Biochemist: The target is a TRASH domain-containing protein from Planctomycetia: MRQALLALTIAFGVTLVANAADAPKLEGIKCPVSQKPVAADHHVDHKEGHVYFCCPNCPKAFKANTEKFAAKANQQLFATGQFKQVACPFSGQPVKEHAEGNNAPGFCCENCLGKYNKADEAAQLEMVFADKPFAKGFEAKEAE

The starting nanobody, numbered sequentially along its chain, is: EVQLVESGGGLVQAGGSLRLSCVASGITIRRKAMAWYRQPPGNERDWVATITRAGTTYADSVKGRFTVSRDNAKNTLYLQMNSLEPEDTATYYCWDIPNKIWGQGTLVTVSS

Co-folded model of the target and the binder:
């Protein structure tokens, strides 16, 4: 009851979910460990953002094997708007072509887009959101 | 408000060098994705170079001659242009990639 009142009042200058209201949209976002829907109160700091999880145990699994879940975590950072695409993840050149779909990545040319579109979902995830291509093509949204 | 102000343009003979500056205010450029573009007279803006946290990337036409760098203490992006050619004549702009903000531009004229 008091936390709900604190979350609803601007007088505090801080709301429980004011950062969550400016924070990422979590509708349709999946846990990188379990693939179940995430909850806002289960997250860890990762790469200058927050990775969200379905339950209290998944953050532990993620920390124990970050490499296993890296591409899915990075995809979530992009899907939630915490990271913005700034270049083609393959070449580092400006984005000119976009794949179809929600939260679809962009590429520098039709050849790169074609390689992406021909790959299955698992390969698409790795070729864009593994740590190396992710670092090349995406950067954390600057807080202001 | 965010502002990007380019300077360092001018008239230079072919084979010469210039260093352009882009001073940012209202944002920090530290680790921010930034780019240089140029607009030759009567033409569209062409991509020149990009700097991100992963490094720098250059258009083929300038690779090996141009170098992007930044000075975080001065909040300034640089474009070092060597071995200039008449085809490099253009107005040069810096570009804040995430915020989609252009600078005002600085004119470079390379004479034969």

Structural biologist: Every structure and effect here is computed by a predictive model, not measured.

Biochemist: Is predicted binding worse or better with A33N+T50A in the nanobody?

Structural biologist: Worse. The substitutions enlarge a CDR1 side chain and remove a hydroxyl from CDR2. Neither design can be placed reliably on the target, so contacts offer no explanation. The starting sequence remains the template.

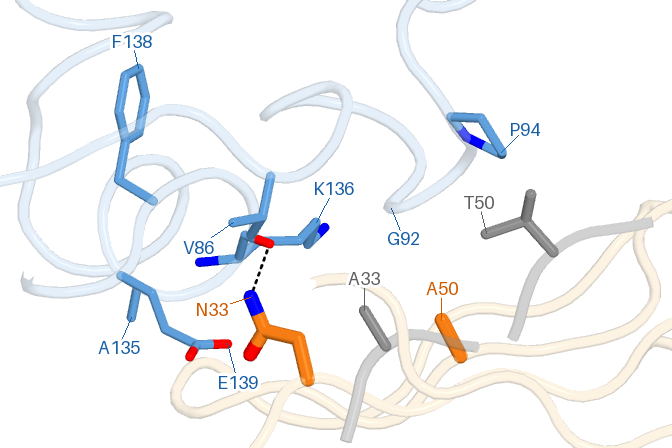
A33N+T50A near target V86, G92 and E139, with old side chains gray, new ones orange and target residues blue. These views use one predicted model apiece and draw its polar contacts as dashes; the description keeps to bonds found in a majority of the models.

Biochemist: Would T28M+I97V+P98E make the binder better?

Structural biologist: Probably, yes. A credible pose now emerges. In CDR3, E98 forms a salt bridge with target K84, and V97 grazes target V86 and P94, while M28 in CDR1 makes no lasting contact. The charge pair plausibly helps, though no substitution is isolated. This becomes the template.

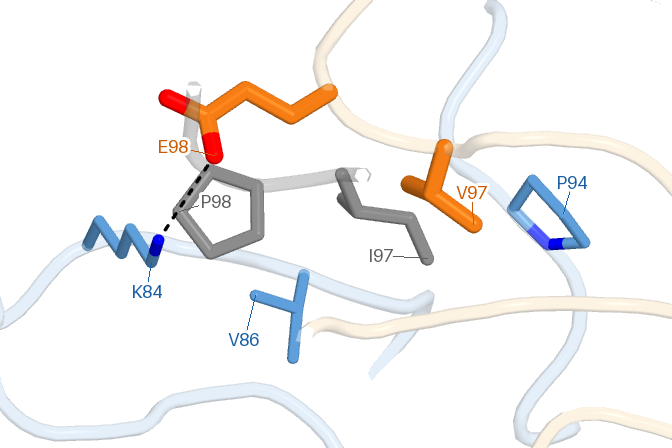
I97V and P98E with target K84, V86 and P94.

Biochemist: Does R31Y+A54L+E98W strengthen or weaken the modelled complex?

Structural biologist: Weakens it greatly, leaving no dependable pose. In the template, R31 pairs with target E48 and E142, E98 pairs with target K84, and A54 in CDR2 rests against target A135. Aromatic rings cannot replace those salt bridges, and leucine may crowd the alanine's site.

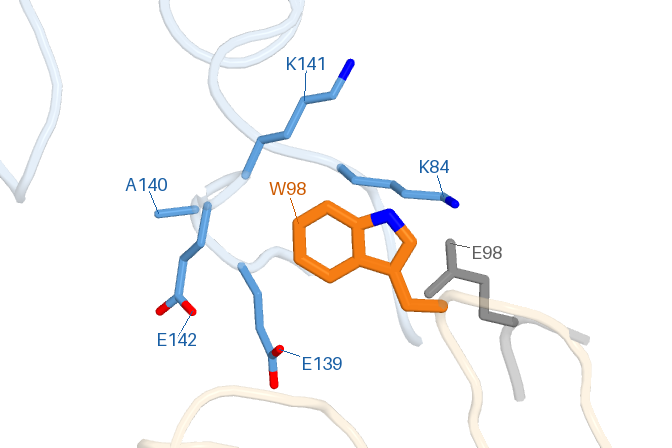
E98W with target K84, E139 and E142.

Biochemist: With T52N+T57V+V97I, is the binder expected to become less sticky?

Structural biologist: Yes, far less sticky, and its placement becomes uncertain. The template's CDR2 threonines, T52 and T57, lie against target V86 and G92 respectively. These are modest chemical changes, including the return to isoleucine at 97, and the contacts don't reveal which matters.

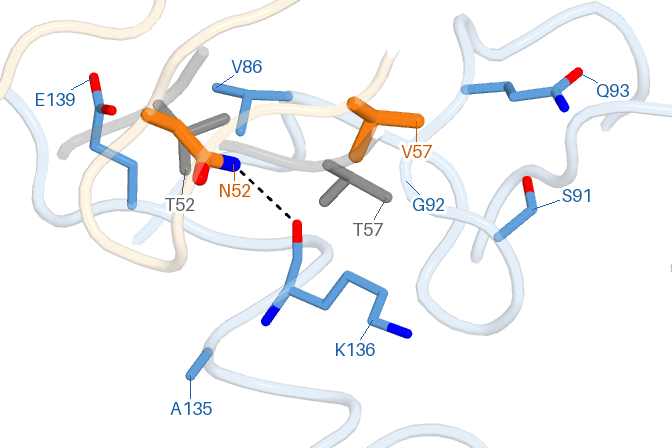
T52N and T57V with target V86, G92 and K136.

Biochemist: Does R30S+T52K+V97I cost us any predicted binding?

Structural biologist: Yes, a great deal, along with any clear pose. R30 has no steady target partner to lose. A long, charged lysine may fit poorly where T52 meets the hydrophobic target V86. V97I also recurs from the previous variant, which makes it a suspect.

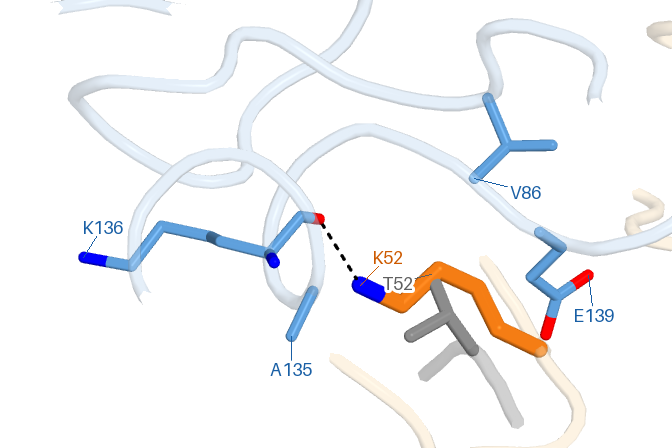
T52K with target V86, K136 and E139.

Biochemist: Is computed binding worse or better with R31S+T57G+E98D?

Structural biologist: Much worse, with no settled arrangement. Serine cannot keep R31's salt bridges, and glycine removes the side chain lying against target G92. Aspartate preserves the charge at 98 but may be too short to reach target K84.

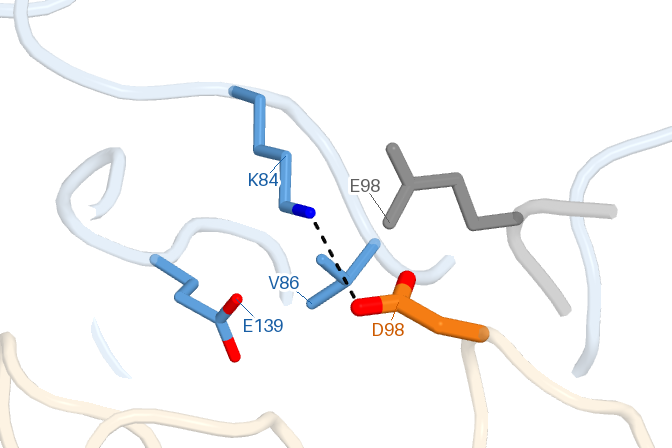
E98D with target K84, V86 and E139.

Biochemist: Would T50I+R53G+A54L improve the binder?

Structural biologist: Probably not; it looks far worse and has no trustworthy pose. The template's R53 forms salt bridges with target E48 and E139 and hydrogen-bonds to the backbone of target A140. Glycine gives all that up. Isoleucine also lacks the hydroxyl with which T50 bonds to the backbone of target G92, and leucine again adds bulk at 54.

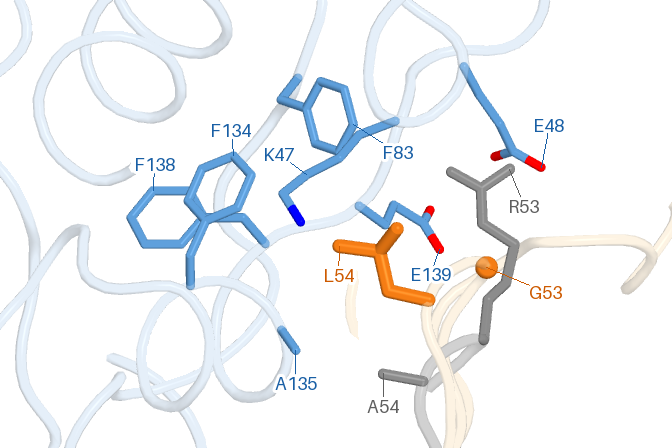
R53G and A54L with target E48, A135 and E139.

Biochemist: Does T50P+T57I+V97S strengthen or weaken the predicted complex?

Structural biologist: Weakens it sharply, and the model cannot place the binder with confidence. Proline removes T50's hydrogen bond and may distort its strand. Isoleucine adds bulk beside target G92, while serine puts a polar group near target V86 and P94. Any of these could contribute.

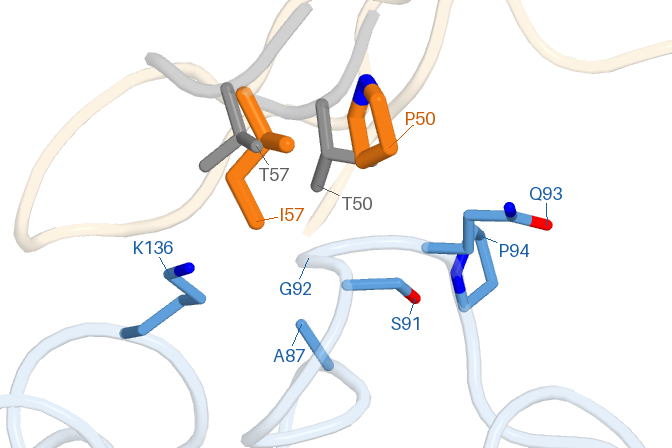
T50P and T57I with target G92, Q93 and P94, the variant laid onto the earlier design's pose.

Biochemist: With R30Q+R31N+A54E, is the binder predicted to become less sticky?

Structural biologist: Yes, much less, and its position is unresolved. R31's salt bridges go, and a charged group replaces the methyl against target A135. Removing two positive charges and adding a negative one may be unfavorable near target E48 and E142.

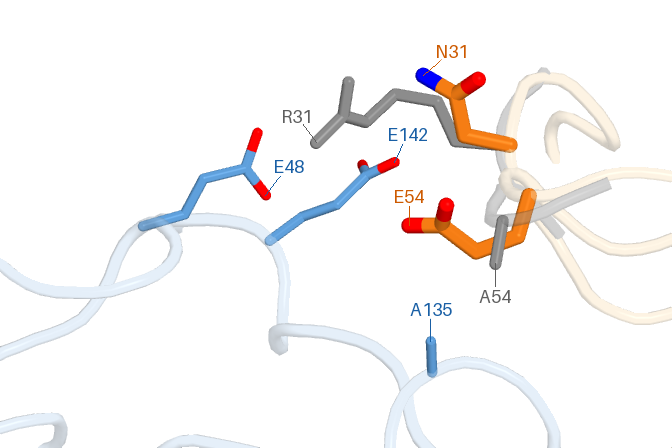
R31N and A54E with target E48, A135 and E142.

Biochemist: Does T57V+E98Q cost us anything in modelled binding?

Structural biologist: No, it gains a great deal, and the pose shifts. Q98 gives up the salt bridge but still lies against target K84, and now hydrogen-bonds to target E139 and the backbone of A140. Its neutral amide can donate hydrogen bonds, which may suit this acidic neighborhood better than glutamate does. V57 keeps the contact with target G92.

Elsewhere, the backbone of binder A33 bonds to target E139, and framework W47 takes over from Y37 against target P94. Binder T50 loses its hydrogen bond, and T52 loosens from target V86. The two substitutions share the credit, and this is the new template.

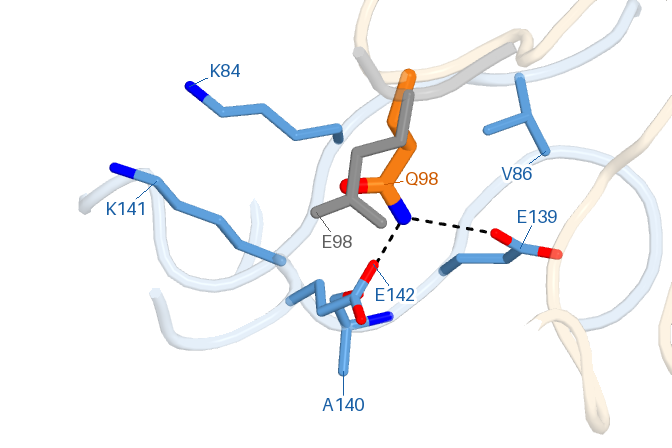
E98Q with target K84, E139 and A140, the old binder laid onto the new pose.

Biochemist: Is predicted binding worse or better with T52V+N99D?

Structural biologist: Far worse. V52 only brushes target V86, as threonine does, along with K136 and E139. In CDR3, N99's faint contact with target E142 disappears with aspartate, which suggests repulsion between the acids. Binder Q98 gains a contact with target V86, evidently without compensating.

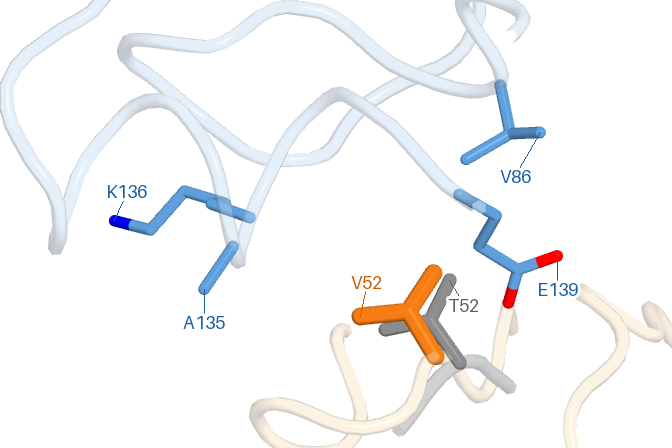
T52V with target V86, K136 and E139.

Biochemist: Would R53H+A54P+N99Q make the binder better?

Structural biologist: Probably not; it looks much worse, with no reliable pose. Histidine, shorter and mostly neutral, is a poor replacement in R53's salt bridge with target E48. Proline may reshape CDR2 where A54 skims target A135 and K136. Glutamine's effect near target E142 cannot be separated out.

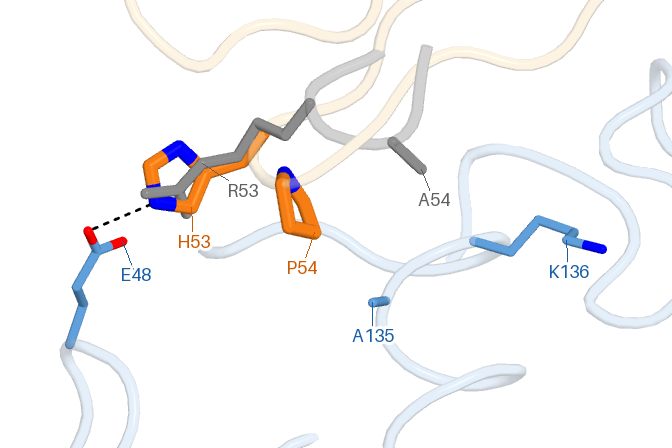
R53H and A54P with target E48, A135 and K136.

Biochemist: Does A33N+T52Y+V97W strengthen or weaken the computed complex?

Structural biologist: Weakens it severely, and the binder's placement becomes unclear. In the template, A33 and V97 sit against target V86, with T52 at its edge. All three grow here, so crowding is a reasonable guess, and it could also disturb A33's backbone bond to target E139.

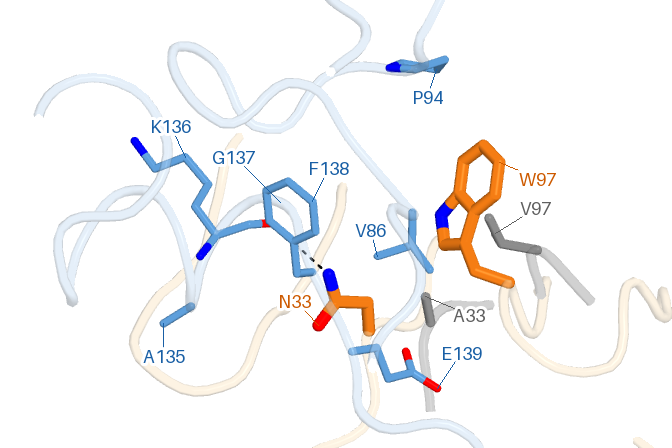
A33N and V97W with target V86, P94 and E139.

Biochemist: With I27P+A33G, is the binder expected to become less sticky?

Structural biologist: Yes, far less. G33 retains the backbone bond to target E139 but loses the contact with V86, suggesting that alanine's methyl is useful. However, P27 also loses isoleucine's light touch on target E142 and could alter the shape of CDR1.

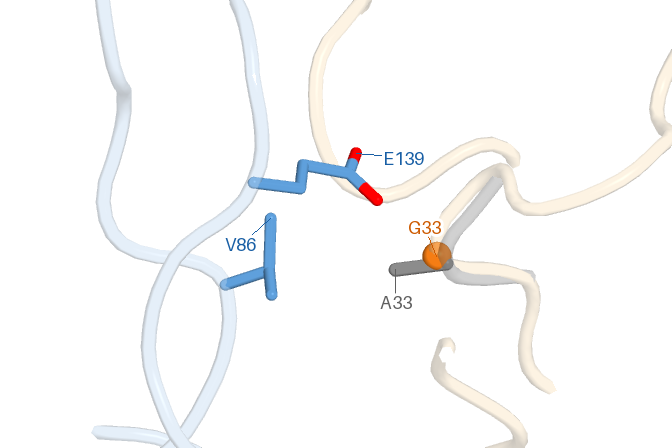
A33G with target V86 and E139.

Biochemist: Does R31N+T52N+N99R cost us any predicted binding?

Structural biologist: No, it gains binding. R99 lies along target E142, forms a salt bridge with it and hydrogen-bonds to the backbone of A143. Binder Q98 also gains contact with target E142. N52 trades a marginal contact with target V86 for a hydrogen bond to the backbone of K136.

In the shifted pose R31 only grazes target E139, as N31 does, so there is no salt bridge to lose. R31N and T52N both appear earlier in poorer variants, so their companions or the pose probably matter. All three substitutions are kept, though none is isolated.

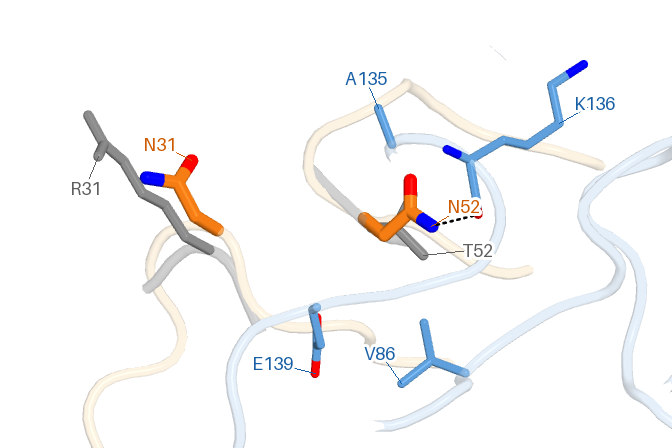
T52N and R31N with target V86, K136 and E139.

Biochemist: Which design is best overall?

Structural biologist: That last variant, which carries T28M+R31N+T52N+T57V+I97V+P98Q+N99R relative to the start. It is predicted to bind far better, with a confidently modelled interface.

Its sequence is: EVQLVESGGGLVQAGGSLRLSCVASGIMIRNKAMAWYRQPPGNERDWVATINRAGTVYADSVKGRFTVSRDNAKNTLYLQMNSLEPEDTATYYCWDVQRKIWGQGTLVTVSS

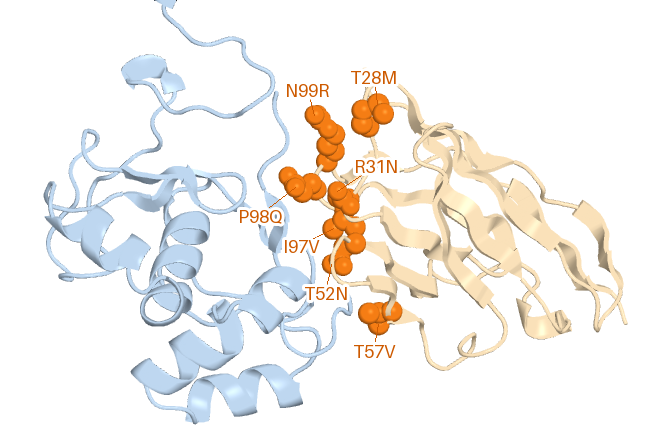
The final complex, with the target pale blue, the binder pale orange and side chains that differ from the start as orange spheres.

Biochemist: What does this target want from a binder?

Structural biologist: The predictions favor positive charges and hydrogen-bond donors facing its acidic residues. Binder R53 pairs with target E48 and R99 with target E142, which K32 also contacts. Neutral Q98 lies against target K84 and hydrogen-bonds along the stretch from E139 to E142, while N52 bonds to the backbone of target K136.

They also favor compact nonpolar side chains at close contacts: binder A33 and V97 against target V86, A54 against target K136, and V57 against target G92. The larger framework W47 covers target Q93 and P94.

They argue against bulk around target V86 or at binder position 54, glycine at 33, loss of R53 and an acid at 99. Binder D96 still sits near target E142, a possible repulsion that remains untested. Since every variant combines substitutions, these preferences for individual positions are inferences.